# Side-chain changes in an antibody Fv against a Brassica Copia-like protein

The target was the retrotransposon Copia-like N-terminal domain-containing protein of Brassica oleracea var. oleracea.

Target sequence: MANIEKLQFPALKITGESYIGWVTNVKPYIVMKKITETVKIGNKSSPEHIAEAIIFLKKHLDENLTHDYARVEDSAELWQTLKERFDNQREVNLPHAL

Starting Fv, with the heavy and light chains each numbered sequentially: VH: EVQLVESGGGLIQPGGSLRLSCAASGLTFSYYIFSWVRQAPGKGLEWVSVIYPDGTTAYADSVKGRFTISRDNSKNTLYLQMNSLRAEDTAVYYCARSNWAFHSWGQGTLVTVSS VL: DIQMTQSPSSLSASVGDRVTITCQASQDILDWFNWYQQKPGKAPKLLIYDATNLQTGVPSRFSGSGSGTDFTFTISSLQPEDIATYYCQQVESPEPTFGQGTRLEIK

Folding the sequences together gives this model.
Amino acid sequence: MANIEKLQFPALKITGESYIGWVTNVKPYIVMKKITETVKIGNKSSPEHIAEAIIFLKKHLDENLTHDYARVEDSAELWQTLKERFDNQREVNLPHAL
Amino acid sequence: EVQLVESGGGLIQPGGSLRLSCAASGLTFSYYIFSWVRQAPGKGLEWVSVIYPDGTTAYADSVKGRFTISRDNSKNTLYLQMNSLRAEDTAVYYCARSNWAFHSWGQGTLVTVSS
Amino acid sequence: DIQMTQSPSSLSASVGDRVTITCQASQDILDWFNWYQQKPGKAPKLLIYDATNLQTGVPSRFSGSGSGTDFTFTISSLQPEDIATYYCQQVESPEPTFGQGTRLEIK
């Protein structure tokens, strides 16, 4: 729980051009938090792990995206929806994690 | 650009200890996840240990309790303390930046454990 | 513990051949999966990340596909410099694992 309030990397912009960089930063933190099941469709994660994932994912969305997805409370649904919306902008640009 | 340079390998008897170092440059060290990966002669890659920016660590079962990964962000250096060494620990040890894929690798340092 | 089973263990092919290597995970790992090339005497080099994305500077004859448990790596037209051992890797767990490797030789 501690330190999820501080951004570890830039938030995903509603324009979507930053999705590849954003998702490659999100994945290792989900792995580090040991909550990778929470983003798989049909998972049996505890409410606490789902809440942790939702808080982390939404914290790293820009304000407009946070408003768009405010009612989504299932982390796997949020993950898949963001992928479907933005992963069609495939430019191979790995972000510099400056 | 990004450079990782391992050191500290050598010949040691079973039961001995070694400390490996990995000096990093060309990146903001404190932001990254680092791993040690080893390769025994003629064998495949075996992940050994990882350390995250917040200090969280994980280890392969084969080394748990004997090896300790650590980092010194002020020196941009990753360490692997290896205790109670066994013949099966003989390998080239690579450090790698492992945030997501293992994008950058050192050239490795050889550890030989032999009676 | 996630096991990565790579096939074949070795293969020989001629320059210009299409080469395919497969990797199977013991459980669903999404597309959190990478391919590496290791030439003799060298450190491994990342070729493909997220199952399908070509790393910058990697020739376009290399490609990857798959998700979930079944992954495929393809060289569309084998070149002499592609002699290497190829490894798959899952990164879905805090303890990532590699496949056992596929040694590729030119006939």

All structures and binding effects described here, however plausible, were computed and not measured.

## 1. Light W32→F

Light W32→F was predicted to stabilize the complex. In CDR-L1, the tryptophan had lain against target K27, V31, T36, V39 and W79. Phenylalanine kept K27, V31 and W79, gave up T36 and V39, and reached target I30. The pose shifted, with light E92 settling against target T36 and heavy W100 leaving target K27. The smaller ring may have fitted this largely hydrophobic patch more comfortably. This mutant became the best design so far.

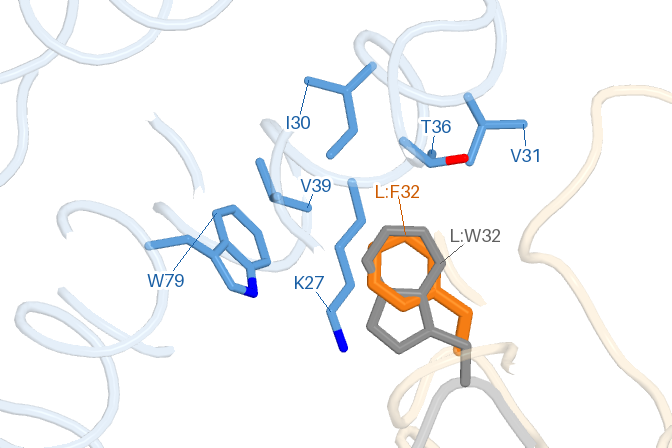
Light W32→F with target K27, I30, V31, T36, V39 and W79; in the close-ups, the old side chain is gray, the new one orange and the target blue. Only one of the repeated predictions is pictured each time, with dashes for its possible hydrogen bonds; the text goes by what most predictions agree on, which may be fewer bonds.

## 2. Heavy W100→G + light N53→Y

Together, heavy W100→G + light N53→Y were predicted to improve binding. In CDR-H3, W100 had rested on target T24, whereas glycine only grazed target P28. In CDR-L2, N53 had lacked a stable partner, but tyrosine lay against target I20 and Q89 and hydrogen-bonded to D87. The pose moved again, and light D50 packed against target K27. Both the tyrosine's reach and the loss of bulk in CDR-H3 could have helped, but this mutant could not separate them. Both changes were carried forward.

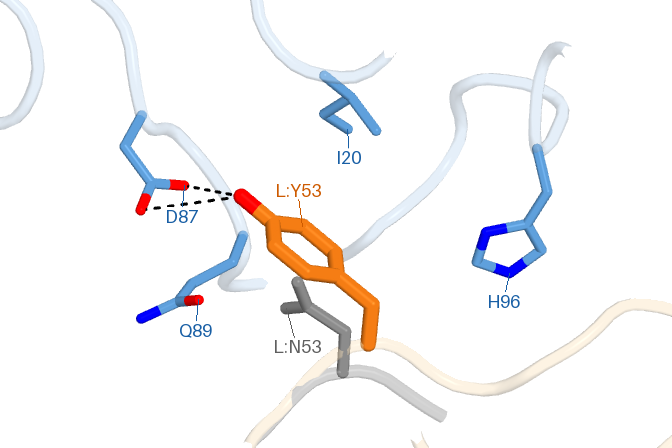
Light N53→Y with target I20, D87, Q89 and H96.

## 3. Light E92→W

The change light E92→W was predicted to stabilize the complex further. This CDR-L3 glutamate had formed a hydrogen bond with target T36 and a salt bridge with K40. Tryptophan exchanged those bonds for packing across target T36, E37 and K40, while heavy Y52 gained contact with target Y29. Exposed salt bridges often contribute little because water competes for the charges, so a broad, neutral ring may have served better here. The change was kept.

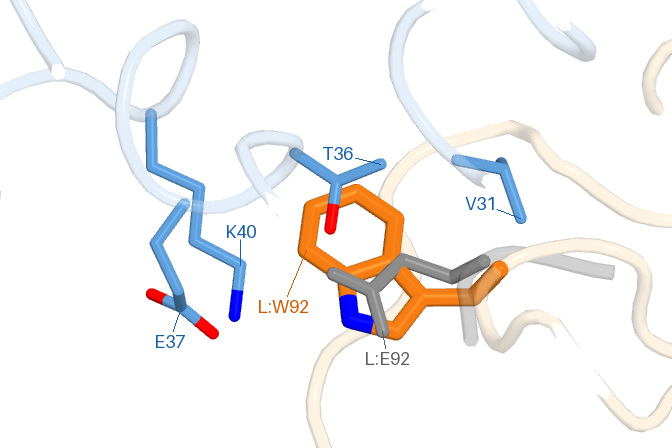
Light E92→W with target V31, T36, E37 and K40.

## 4. Light L30→W

Light L30→W was predicted to impair binding severely. The CDR-L1 leucine had touched target K40, and tryptophan reached V39 as well. However, light D28 lost its packing and backbone hydrogen bond with target K40, and light D31 lost its salt bridge to target K83. The larger ring probably displaced the loop, costing its neighbors more than it added. Leucine was retained.

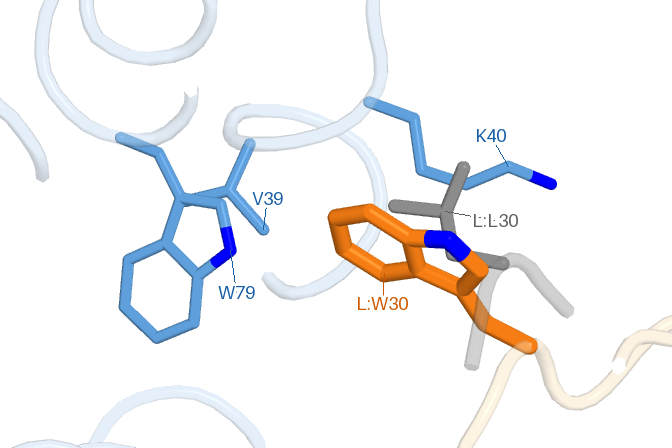
Light L30→W with target V39, K40 and W79.

## 5. Heavy T56→W

With heavy T56→W, predicted binding was essentially unchanged. Threonine and tryptophan at this CDR-H2 position both rested on target M32, and the only gain elsewhere was between light L30 and target V39. The extra ring surface found no new partner, which may explain the lack of benefit. The design kept threonine.

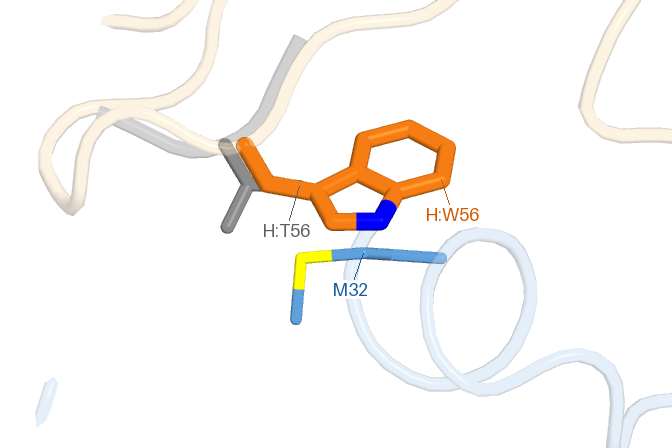
Heavy T56→W with target M32.

## 6. Light P94→I

Light P94→I was predicted to leave the stability of the complex about the same. Proline in CDR-L3 had contacted target V31 and K34, whereas isoleucine met M32 instead. One small nonpolar contact area apparently substituted for another, and the change was not adopted.

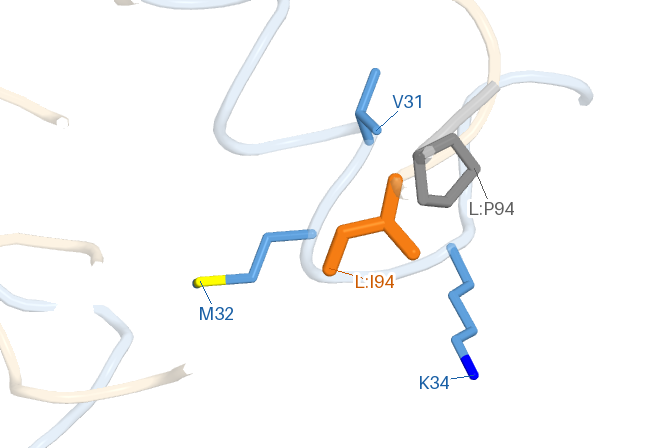
Light P94→I with target V31, M32 and K34.

## 7. Light D50→G

For light D50→G, the prediction was improved binding. The CDR-L2 aspartate had packed against target K27 and formed a salt bridge with it, while glycine scarcely reached that lysine. Elsewhere, framework residue light Y49 gained contact with target T24, and light Y53 packed against target D87. Removing the side chain may have let these tyrosines settle closer and avoided the cost of stripping water from a carboxylate. Target K27 still had an acidic partner in light D31. This mutant became the best design so far.

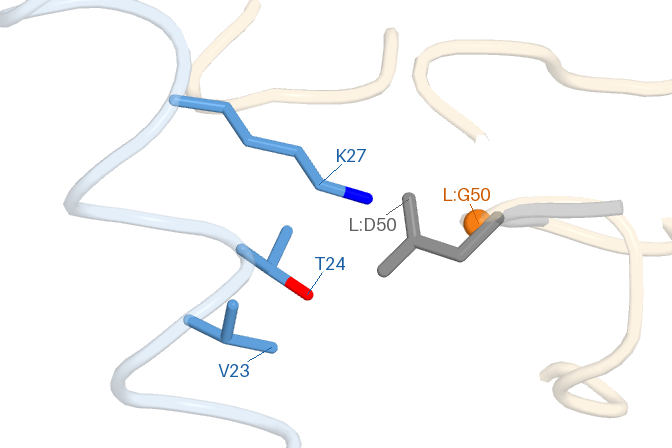
Light D50→G with target V23, T24 and K27.

## 8. Heavy D54→H

Heavy D54→H had no appreciable effect on predicted binding. The CDR-H2 aspartate had only brushed target M32, and histidine made no lasting contact, suggesting a position at the rim of the interface. The change was dropped.

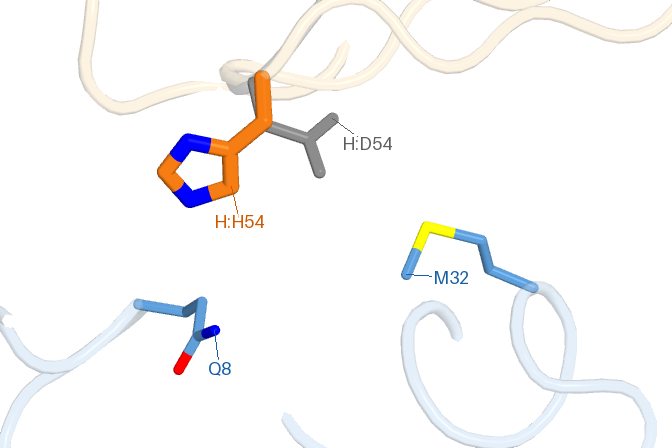
Heavy D54→H with target Q8 and M32.

## 9. Heavy D54→V

Heavy D54→V was predicted neither to stabilize nor to destabilize the complex appreciably. Valine turned the glancing contact with target M32 into nonpolar packing, but this seemed too peripheral to matter. Acidic, aromatic and aliphatic side chains had fared alike here, and aspartate stayed.

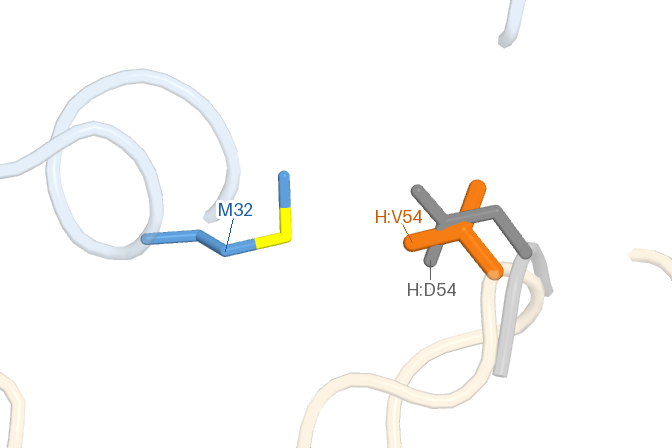
Heavy D54→V with target M32.

## 10. Light D31→W + light Y53→G

The combination light D31→W + light Y53→G was predicted to destabilize the complex greatly. In the best design so far, D31 in CDR-L1 had formed salt bridges with target K27 and K83 and a backbone hydrogen bond with K27. Y53 had covered target I20, D87 and Q89 and hydrogen-bonded to D87. The mutant could not be placed reliably on the target, so its contacts were unknown. Loss of charge pairing, added bulk or removal of the tyrosine ring could each have contributed. Neither change was kept.

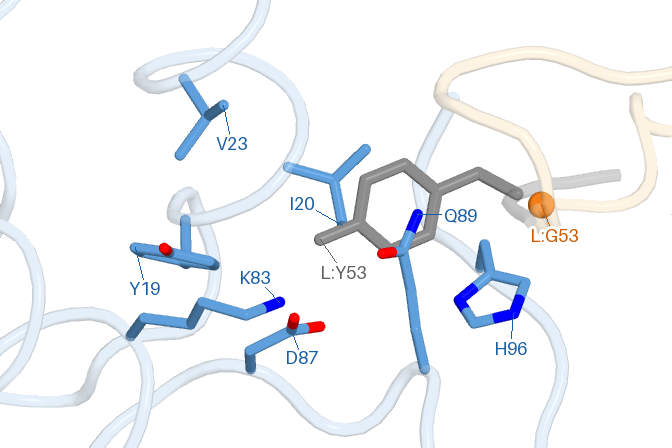
Light Y53→G with target Y19, I20, V23, K83, D87, Q89 and H96.

## 11. Light Y53→L

On its own, light Y53→L was predicted to impair binding. Leucine preserved the contact with target I20 and reached R90, but lost Q89 and both the packing and the hydrogen bond with D87. Light Y49 also left target T24. Hydrophobicity alone thus seemed insufficient where a helix residue and a polar loop met, a site suited to tyrosine's ring and hydroxyl. Tyrosine remained.

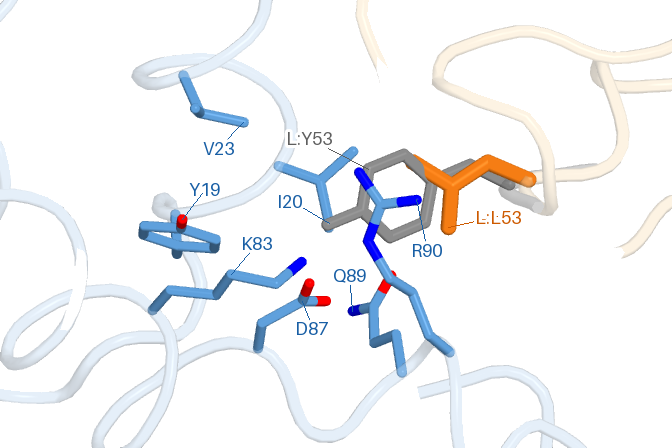
Light Y53→L with target Y19, I20, V23, K83, D87, Q89 and R90.

## 12. Light W92→E

The reversion light W92→E was predicted to destabilize the complex. Glutamate recovered its hydrogen bond to target T36 and salt bridge to K40, but it gave up the ring's broad packing and placed a negative charge near target E37. The contact between light Y49 and target T24 was also lost. In agreement with mutant 3, neutral bulk appeared to suit this surface of mixed charge, and tryptophan was retained.

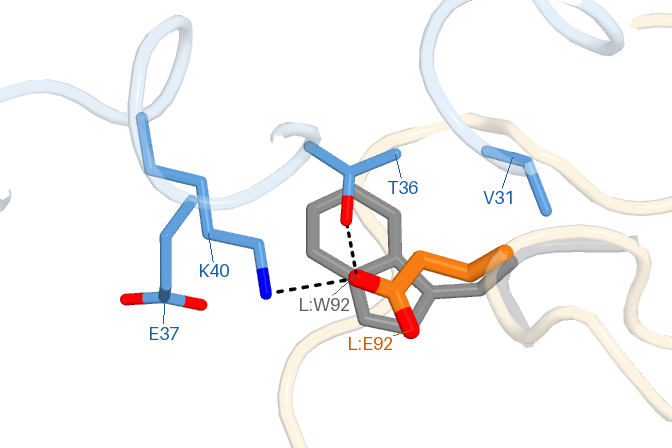
Light W92→E with target V31, T36, E37 and K40.

## 13. Light F32→D

A large impairment of binding was predicted for light F32→D. Phenylalanine had nestled among target K27, I30, V31 and W79, but with aspartate no dependable binding arrangement emerged. Despite the nearby lysine, a short, charged side chain was probably a poor match for a patch that had accommodated both aromatic residues. The change was discarded.

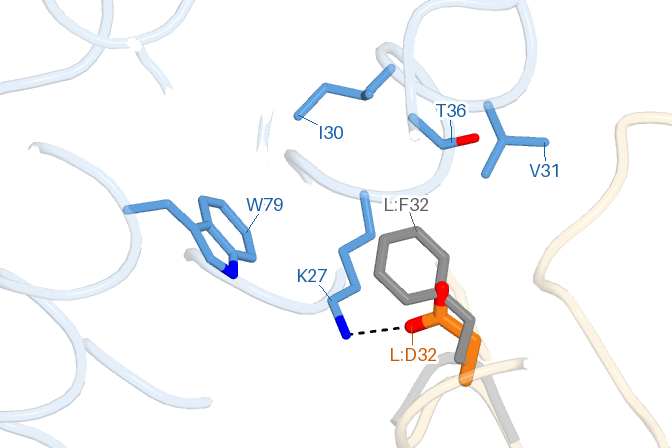
Light F32→D with target K27, I30, V31, T36 and W79.

## 14. Heavy Y52→I

Heavy Y52→I was predicted to impair binding. The CDR-H2 tyrosine had spanned target P28, Y29 and M32 and hydrogen-bonded to the P28 backbone, whereas isoleucine reached only M32. Heavy I33 also lost target Y29, heavy T56 lost target M32, and light Y49 lost target T24. The tyrosine therefore seemed to seat its neighbors as well as bind directly, and it was kept.

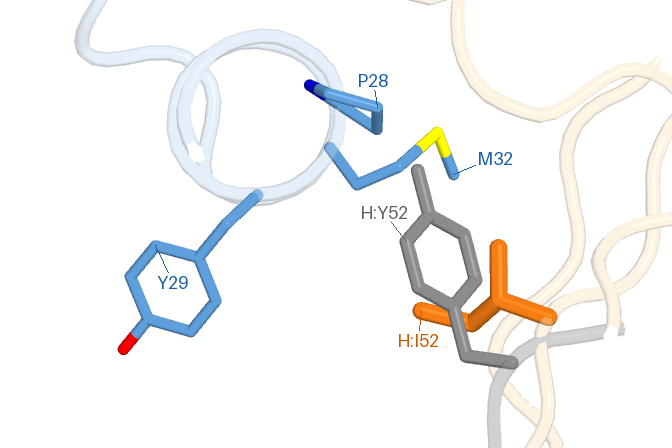
Heavy Y52→I with target P28, Y29 and M32.

## 15. Heavy G100→N

Heavy G100→N was predicted to destabilize the complex. Glycine had only skimmed target T24 and P28, while asparagine packed against T24 and K27. In exchange, heavy I33 and Y52 both lost target Y29, and light Y49 lost target T24. Even a modest side chain may have held the Fv away from this helix, consistent with the gain when tryptophan was removed as part of mutant 2. Glycine was retained.

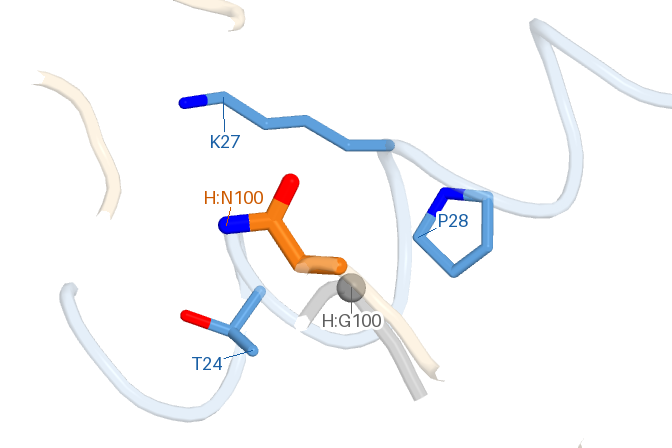
Heavy G100→N with target T24, K27 and P28.

## Final design and the target's preferences

The best design overall carried heavy W100→G + light W32→F + light D50→G + light N53→Y + light E92→W. It was predicted to bind far better than the starting Fv, with a confidently modelled interface.

Final sequence: VH: EVQLVESGGGLIQPGGSLRLSCAASGLTFSYYIFSWVRQAPGKGLEWVSVIYPDGTTAYADSVKGRFTISRDNSKNTLYLQMNSLRAEDTAVYYCARSNGAFHSWGQGTLVTVSS VL: DIQMTQSPSSLSASVGDRVTITCQASQDILDFFNWYQQKPGKAPKLLIYGATYLQTGVPSRFSGSGSGTDFTFTISSLQPEDIATYYCQQVWSPEPTFGQGTRLEIK

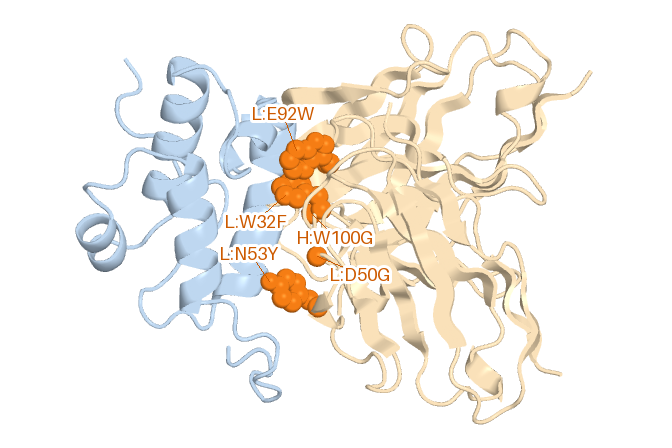
The whole final complex, with the target in pale blue, the binder in pale orange and side chains that differ from the start as orange spheres.

The predictions favored an interface carried by aromatic side chains. Light 32 needed a ring, preferably phenylalanine, against target K27, I30, V31 and W79. Light 92 favored tryptophan across target T36, E37 and K40. Tyrosines supplied both packing and hydrogen bonding at light 53, facing target I20, D87 and Q89, and at heavy 52, facing target P28, Y29 and M32. Beside the target helix bearing T24 and K27, glycine was preferred at light 50 and heavy 100. Light D31 paired with target K27 and K83, although its contribution was never isolated.

The changes tried at heavy 54, heavy 56 and light 94, around target M32, made little difference. The predictions argued against tryptophan at light 30, acidic residues at light 32, 50 and 92, aliphatic replacements for light Y53 and heavy Y52, and added contacts that came at the expense of neighboring residues.